The target is the helix-turn-helix of a DDE superfamily endonuclease from Paracoccus.

Target sequence: MSQERIFDRRRSASVARRGHVHAIDRDAFLRRWSLLMIASFSTREQCAVYFDVTYQTSCNWFDGLCRPYGDIVDHAVATLPRYAEIMQGR

Starting nanobody, numbered sequentially along the chain: EVQLVESGGGVVQPGGSLRLSCAASGFTFSLMTMYWYRQAAGIERELIARISWRGSASYVDSVKGRFTISRDNSENTMYLQMNSLRAEDTGLYYCAAERFVFGSPSNVKYWGQGTLVTVSS

Here is the predicted structure of the unmutated complex.
Amino acid sequence: MSQERIFDRRRSASVARRGHVHAIDRDAFLRRWSLLMIASFSTREQCAVYFDVTYQTSCNWFDGLCRPYGDIVDHAVATLPRYAEIMQGR
Amino acid sequence: EVQLVESGGGVVQPGGSLRLSCAASGFTFSLMTMYWYRQAAGIERELIARISWRGSASYVDSVKGRFTISRDNSENTMYLQMNSLRAEDTGLYYCAAERFVFGSPSNVKYWGQGTLVTVSS
């Protein structure tokens, strides 16, 4: 069964891709990243300081509005104890 | 266990320079934010410089332009280059690493033993 989705990519860093179930999985990624931030940090400011990002970036992560760049993900994989549980279902 | 060992302190004249080192072990140095503090006689330790895991540095106003914090992740070592030293820079210099306690509002810092810097004419 083919699944195609087209999103308006002009307003979002989440990619609108022609026709694949993985577009739904991207929304799930944003939700999981938000849950990981909530589970790992007491405040949005603590998260911002920890990863050396702006306060607005931290807020956007908590609210499920944007995803991290790869260097942030590498750091999170190496340092956040609940990464595998929350991001990978393990 | 976390260990932080400072070195490079000494006696120097005003206007002189020193380079401090902090050798770190017991944690993944490249992923941690590192700090320099100093403590003059009779006062609390004060933060003077900070370097993030990405290499982003910040300083208190009293040392800006004179001190440079840096890190060498391949040698697990942080540095403080201190130029244009003044008498008020005299004190014990400590390196610190932050242990983030996930799910808690408090952070725990690990401390070295300190290295003495004396600026005297």

All structures here, and all judgments of whether a mutation strengthens, weakens or preserves binding, are computed rather than measured.

The first design makes S52F in CDR2, where the binder's Ser52 rests against the target's Asp52 and hydrogen-bonds to it. The predicted outcome is a looser binder than the starting nanobody, which remains the current lead. The variant cannot be placed on the target with confidence. Phenylalanine has no hydroxyl to offer the aspartate, and its ring is probably too large for the space.

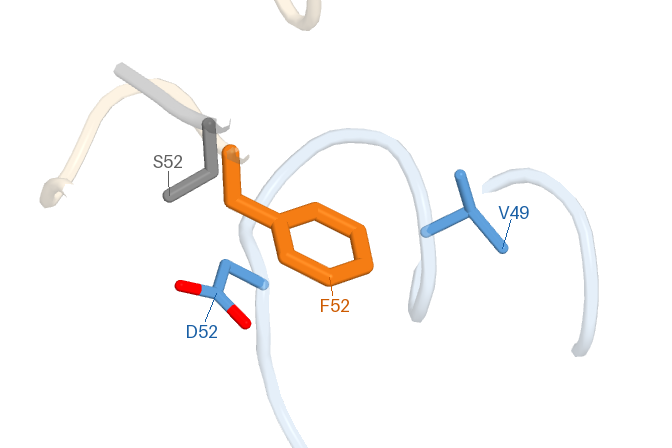
S52F, with the old side chain in gray, the new one in orange, and the target's Val49 and Asp52 in blue. Dashes in these pictures mark polar contacts in a single prediction; a bond that most other predictions lack is treated as absent in the text.

Further along CDR2, S56K replaces a serine that only grazes the target's Asp52. Upon this mutation, the complex is predicted to form about as readily as before, so the current lead stays. Lys56 lies against that aspartate, and the binder's Trp53 gains a hydrogen bond to the backbone of target Tyr50. The cost of ordering a long, flexible side chain may offset these gains.

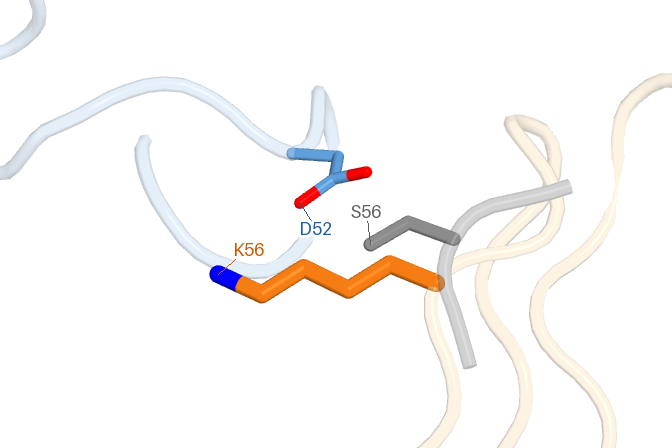
S56K beside the target's Asp52.

E98Q changes a CDR3 glutamate that has no lasting contact with the target. Once it is made, the binder is expected to grip more tightly, and this design becomes the current lead. Gln98 settles against target Tyr50, and the binder's Trp53 now touches target Asp71. Since the two side chains are nearly the same shape, the likely benefit is the removal of a negative charge from the edge of the interface.

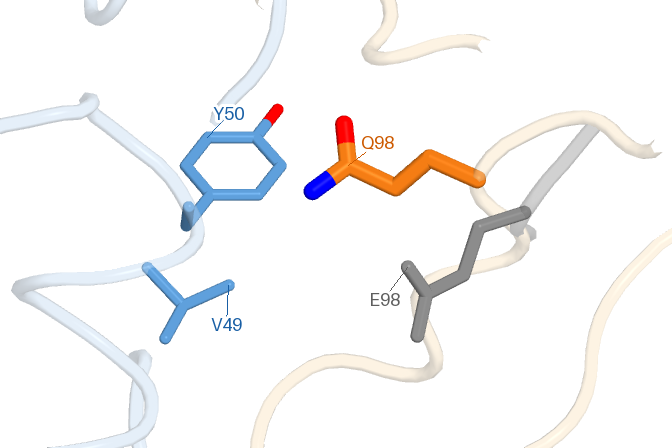
E98Q with the target's Val49 and Tyr50.

The next design combines W53Y and P105H. In CDR2, Trp53 hydrogen-bonds to the backbone of target Phe51 and lies against the target's Phe51, Asp71, Ile72 and His75, while Pro105 in CDR3 touches target Ser42. In this variant, predicted recognition of the target is poorer than in the current lead, and neither mutation is kept. No reliable binding mode emerges. Tyrosine may cover the helical surface less well than an indole, but this design cannot separate the two changes.

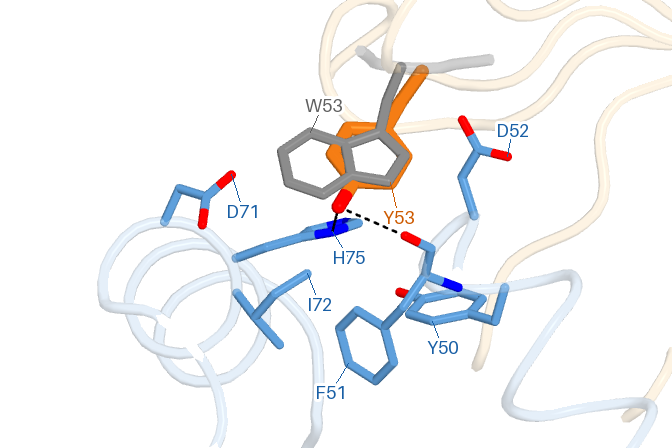
W53Y among the target's Phe51, Asp71, Ile72 and His75.

R54H alters the CDR2 arginine that forms a salt bridge with target Asp71 and a hydrogen bond to the backbone of target Asp52. The computed verdict on binding is strongly unfavorable, so the arginine stays. The variant has no well-defined position on the target. Histidine is shorter and mostly uncharged, and presumably cannot link the acidic side chain and the loop backbone as arginine does.

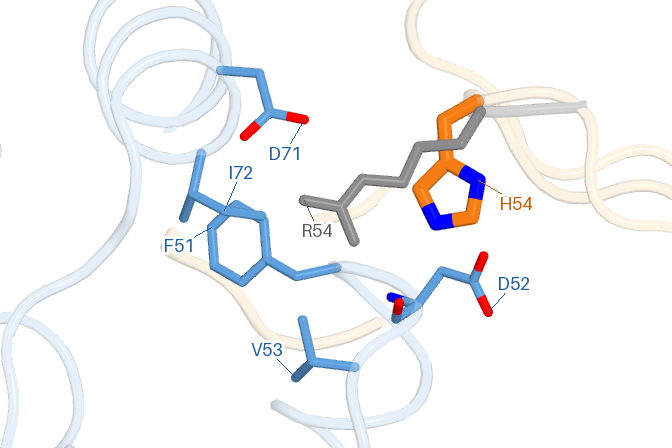
R54H laid onto the earlier design's pose, with the target's Asp52, Val53 and Asp71.

P105H now comes alone, replacing the proline that rests on target Ser42. The result is a binder predicted to be looser than the current lead, and it is set aside. His105 finds no steady partner, and the binder's backbone loses its hydrogen bonds from Gly103 to target Ser40 and from Ser104 to target Gln46. In this version of CDR3, proline's rigidity probably holds its neighbors in place. The earlier loss with W53Y therefore cannot be blamed on the tyrosine alone.

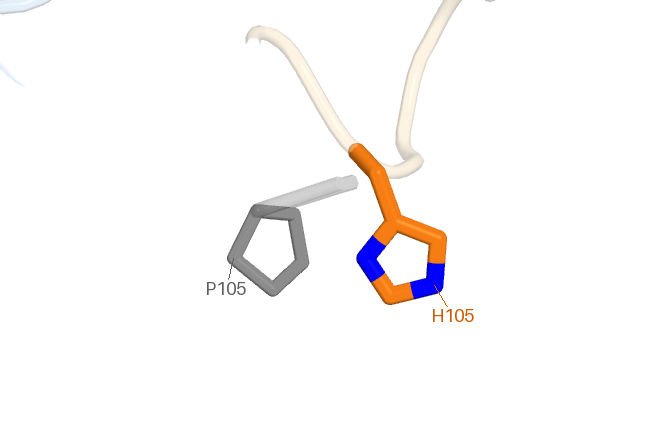
P105H, with the old binder laid onto the new pose.

Another design pairs R54H with F100W. The binder's Arg54 holds the target's Asp52 and Asp71, and Phe100 in CDR3 sits against the target's Phe41, Gln46 and Tyr50. With both mutations, the modelled complex forms far less readily, and both are dropped. There is no trustworthy arrangement to inspect. R54H was already very costly by itself, so we learn little about tryptophan at position 100.

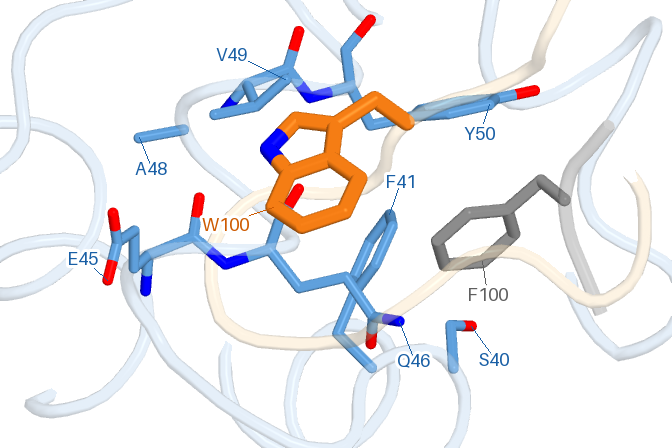
F100W laid onto the earlier design's pose, with the target's Phe41, Gln46 and Tyr50.

S104G removes the side chain of a CDR3 serine whose backbone hydrogen-bonds to the target's Ser42 and Gln46. With glycine there, the binder is expected to hold the target more loosely than the current lead does, and the mutation is discarded. Gly104 only brushes target Ser40. The binder's Arg54 and Pro105 pick up contacts, but its Phe100 leaves target Phe41, and its Phe102 leaves the target's Ser40 and Pro81. The added flexibility may let the loop slip into a less useful shape.

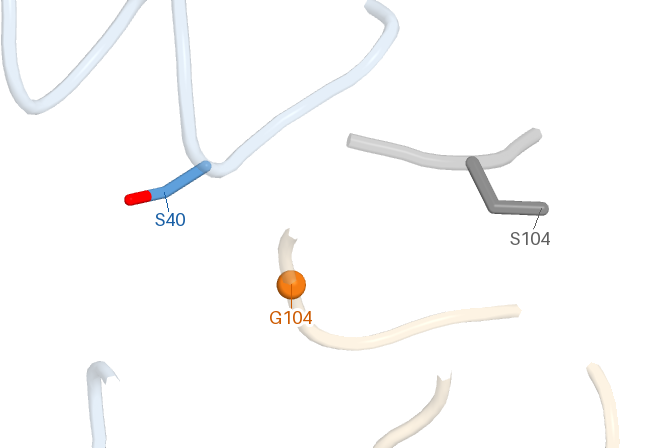
S104G near the target's Ser40, with the old binder laid onto the new pose.

In CDR1, L31I changes a leucine that leans on the target's His75 and Thr79 and hydrogen-bonds through its backbone to that histidine. In this variant, computed recognition is far poorer than in the current lead, so leucine is retained. The model offers no dependable placement for the binder. Both residues are hydrophobic and equal in size, which points to shape: isoleucine branches next to the backbone and may prevent a close approach to the target helix.

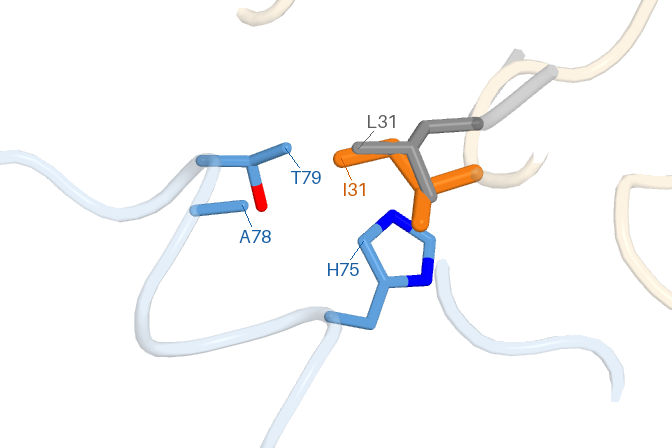
L31I with the target's His75, Ala78 and Thr79.

F102V shrinks a CDR3 phenylalanine that contacts the target's Ser40, Leu80 and Pro81. Here the predicted binding verdict is neutral, and the current lead is unchanged. Val102 keeps only the contact with target Pro81. The binder's Phe100 now reaches target Leu80, while its Gly103 loses the backbone hydrogen bond to target Ser40. The ring at 102 seems dispensable, perhaps because the neighboring phenylalanine covers some of the same surface.

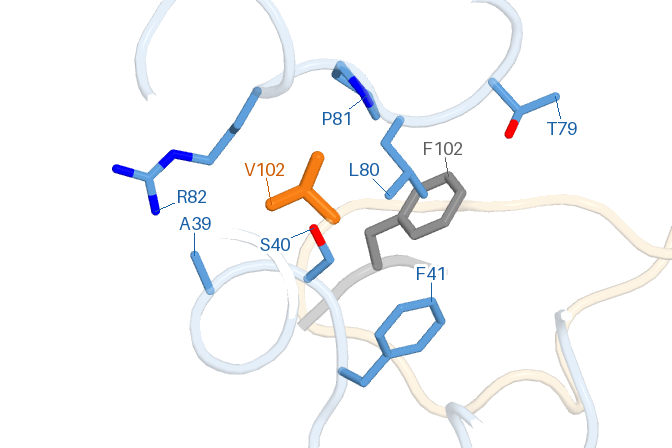
F102V with the target's Ser40, Leu80 and Pro81.

R54V and S106D come together, replacing the arginine paired with target Asp71 and a CDR3 serine that scarcely reaches target Gln46. The predicted outcome is a much looser binder than the current lead, and neither is carried forward. The variant does not settle convincingly on the target. Valine has neither the reach nor the charge of arginine, which would fit the result for R54H, although the new aspartate may contribute too.

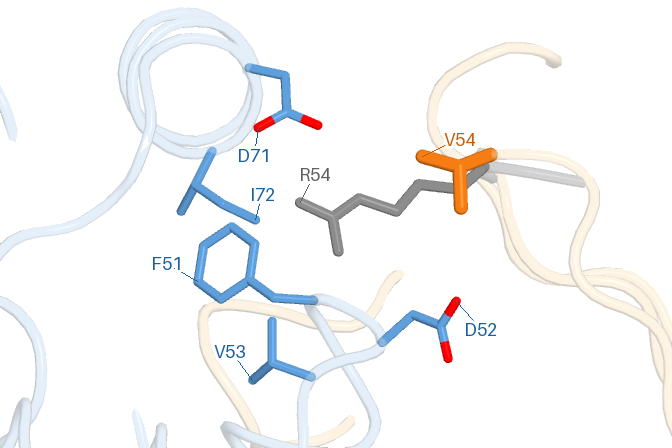
R54V laid onto the earlier design's pose, with the target's Asp52, Asp71 and Ile72.

Q98P replaces the CDR3 glutamine that lies against target Tyr50. Upon this change, the complex is expected to form about as readily, and Gln98 stays in the current lead. Pro98 makes no persistent contact with the target. As that costs nothing evident, the earlier gain from E98Q probably owes more to losing the glutamate than to touching the tyrosine.

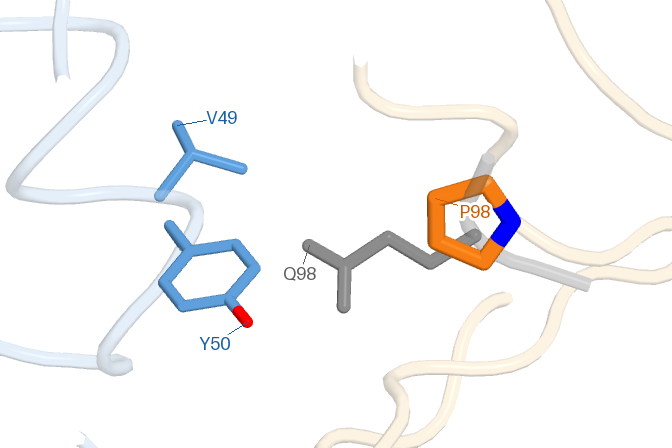
Q98P with the target's Val49 and Tyr50.

The next design makes S104R and P105H side by side in CDR3. The backbone of Ser104 hydrogen-bonds to the target's Ser42 and Gln46, and Pro105 rests on that same target serine. Once both are made, the binder is predicted to grip far more tightly, and this becomes the current lead.

Arg104 lies against target Ala39 and hydrogen-bonds to the backbone of the target's Ile38, Ala39 and Phe41. His105 makes a backbone-to-backbone hydrogen bond with target Ser40 and nestles against the target's Phe41, Gln46 and Tyr50. Elsewhere, the binder's Met32, Thr33 and Arg50 now meet the target's Thr79, Tyr50 and Val49, respectively, while its Phe102 and Gly103 give up contacts. Arginine appears to cap the end of a target helix, where exposed carbonyls suit a positively charged donor. Since P105H alone was unfavorable, the arginine seems to make this arrangement possible, though we do not see what it would do beside proline.

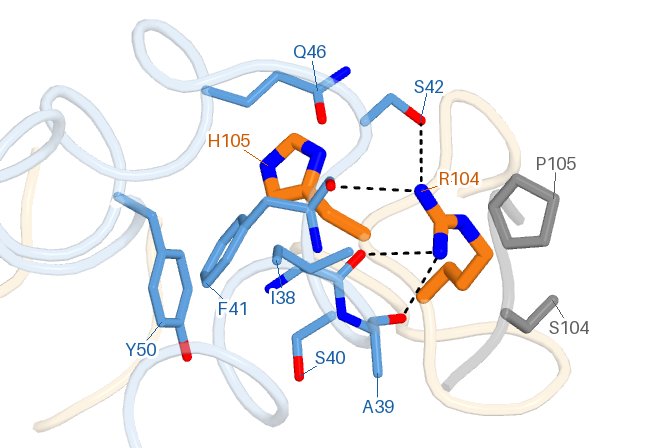
S104R and P105H with the target's Ile38 to Ser42, Gln46 and Tyr50, the old binder laid onto the new pose.

On this background, R54F replaces the CDR2 arginine, which touches target Asp52, bonds to its backbone and still pairs with target Asp71. In this variant, modelled recognition is much poorer than in the current lead, and the mutation is rejected. How it would sit on the target is uncertain. Phenylalanine supplies bulk without charge or hydrogen bonding, so filling the space is apparently insufficient, even with CDR3 rearranged.

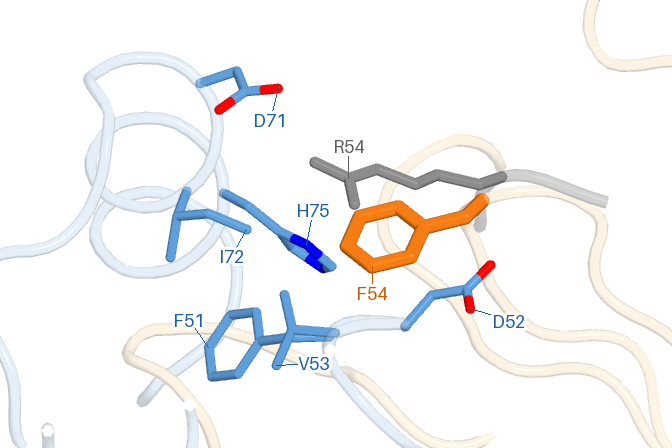
R54F laid onto the earlier design's pose, with the target's Asp52, Asp71 and His75.

S56R is then combined with R104S. In the current lead, Ser56 hydrogen-bonds to target Asp52, and Arg104 holds the target backbone at Ile38, Ala39 and Phe41. For this pair, the computed binding verdict is strongly unfavorable, and neither is kept. Arg56 forms a salt bridge with target Asp52, but Ser104 only skims target Ser42. The binder's His105 loses its backbone bond to target Ser40, and its Thr33 and Arg50 lose their contacts. Removal of the helix cap is the likelier cause, though S56R is not tested separately.

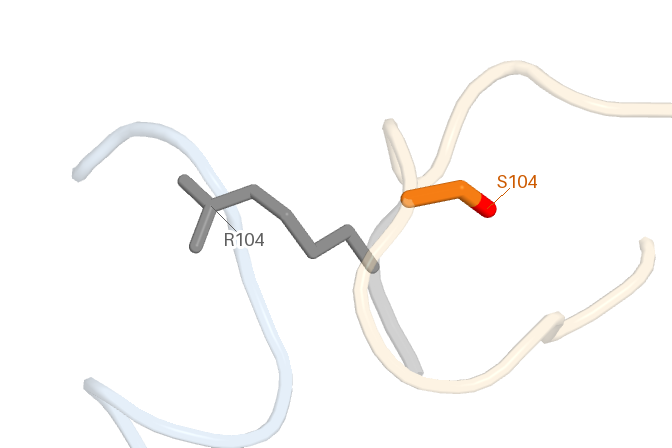
R104S, with the old binder laid onto the new pose.

Another design joins L31I to R104S, changing both the leucine on the target's His75 and Thr79 and the arginine at the helix end around target Ala39. The predicted result is a far looser binder, so the current lead stands. No reliable complex is obtained. L31I was damaging alone and R104S removes the apparent cap, so both could contribute, in proportions we cannot tell.

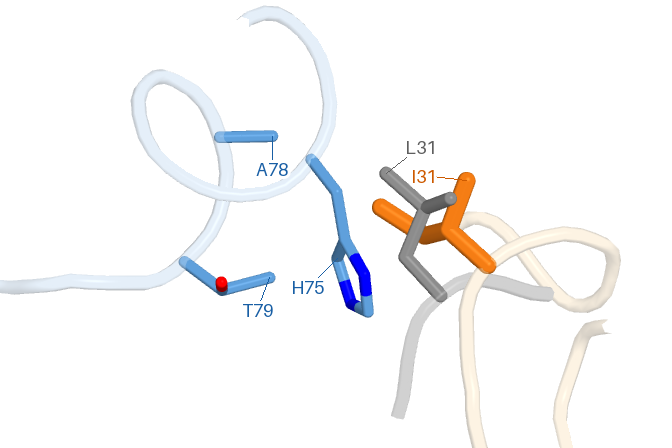
L31I beside the target's His75, Ala78 and Thr79.

H105L replaces the CDR3 histidine that sits against the target's Phe41, Gln46 and Tyr50 and shares a backbone hydrogen bond with target Ser40. With leucine there, the complex is predicted to form about as readily, and the current lead keeps its histidine. Leu105 preserves all those contacts. The binder's Arg104 gains a contact with target Ser40, while its Thr33 and Phe100 part from target Tyr50 and Phe41, respectively. With Arg104 present, this position seems to depend on backbone placement and moderate bulk more than on imidazole chemistry.

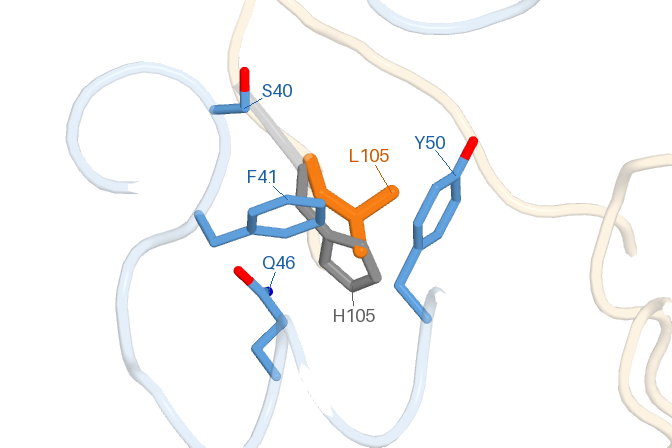
H105L with the target's Ser40, Phe41, Gln46 and Tyr50.

S52R puts a positive charge in place of the CDR2 serine that touches and hydrogen-bonds to target Asp52. Once it is made, the binder is expected to grip far more loosely than the current lead does, and the serine stays. The variant cannot be positioned with any confidence. Taken with S52F, this suggests a site too cramped for a large side chain, even one whose charge complements the aspartate.

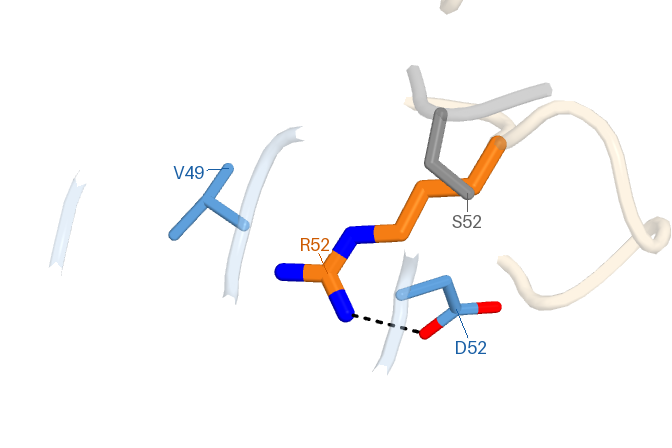
S52R with the target's Val49 and Asp52.

F100Y adds a hydroxyl to the CDR3 ring that now lies among the target's Phe41, Tyr50, Leu80 and Pro81. In this variant, predicted recognition is far poorer than in the current lead, and the mutation is not adopted. Tyr100 loses target Phe41 but keeps the other contacts, and the binder's Met32, Thr33 and Ser56 lose their interactions with the target's Thr79, Tyr50 and Asp52, respectively. A hydroxyl is probably hard to accommodate in this hydrophobic hollow, and making room for it may shift the whole binder.

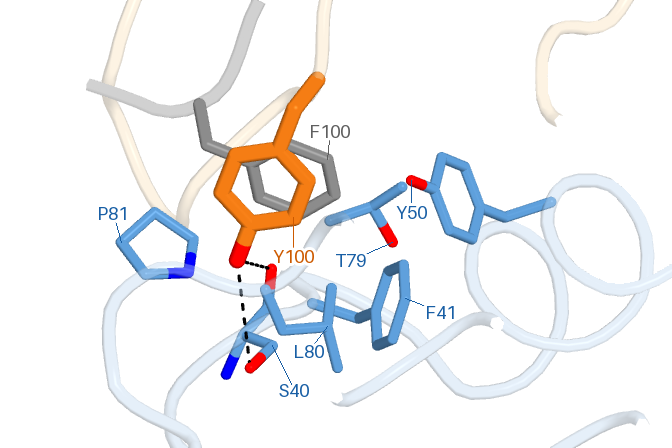
F100Y among the target's Phe41, Tyr50, Leu80 and Pro81.

The best design overall carries E98Q, S104R and P105H. It is predicted to bind far better than the starting nanobody, and its interface is modelled with confidence.

Final sequence: EVQLVESGGGVVQPGGSLRLSCAASGFTFSLMTMYWYRQAAGIERELIARISWRGSASYVDSVKGRFTISRDNSENTMYLQMNSLRAEDTGLYYCAAQRFVFGRHSNVKYWGQGTLVTVSS

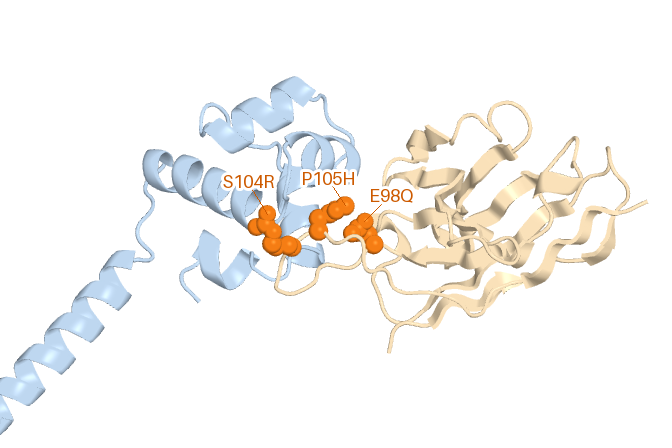
The whole final complex, with the target in pale blue, the binder in pale orange and the side chains that differ from the start as orange spheres.

For this target, the predictions favor a binder that engages with all three CDRs. In CDR1, they favor leucine at 31 against the target's His75 and Thr79. In CDR2, they favor a small hydrogen-bonding serine at 52 facing target Asp52, and arginine at 54 to reach target Asp71. Tryptophan at 53 covers the surface around target Phe51 and His75, although it was never changed alone. In CDR3, they favor phenylalanine at 100 among the target's Phe41, Tyr50, Leu80 and Pro81, and arginine at 104 against the backbone at the helix end. Alongside that arginine, either histidine or leucine serves at 105.

There is more freedom at binder position 98, where uncharged glutamine and proline fare alike, and lysine at 56 and valine at 102 are tolerated in the backgrounds tried. The predictions argue against large side chains at 52, isoleucine at 31, replacing the arginine at 54, glutamate at 98, tyrosine at 100, glycine at 104, and histidine at 105 without the arginine beside it.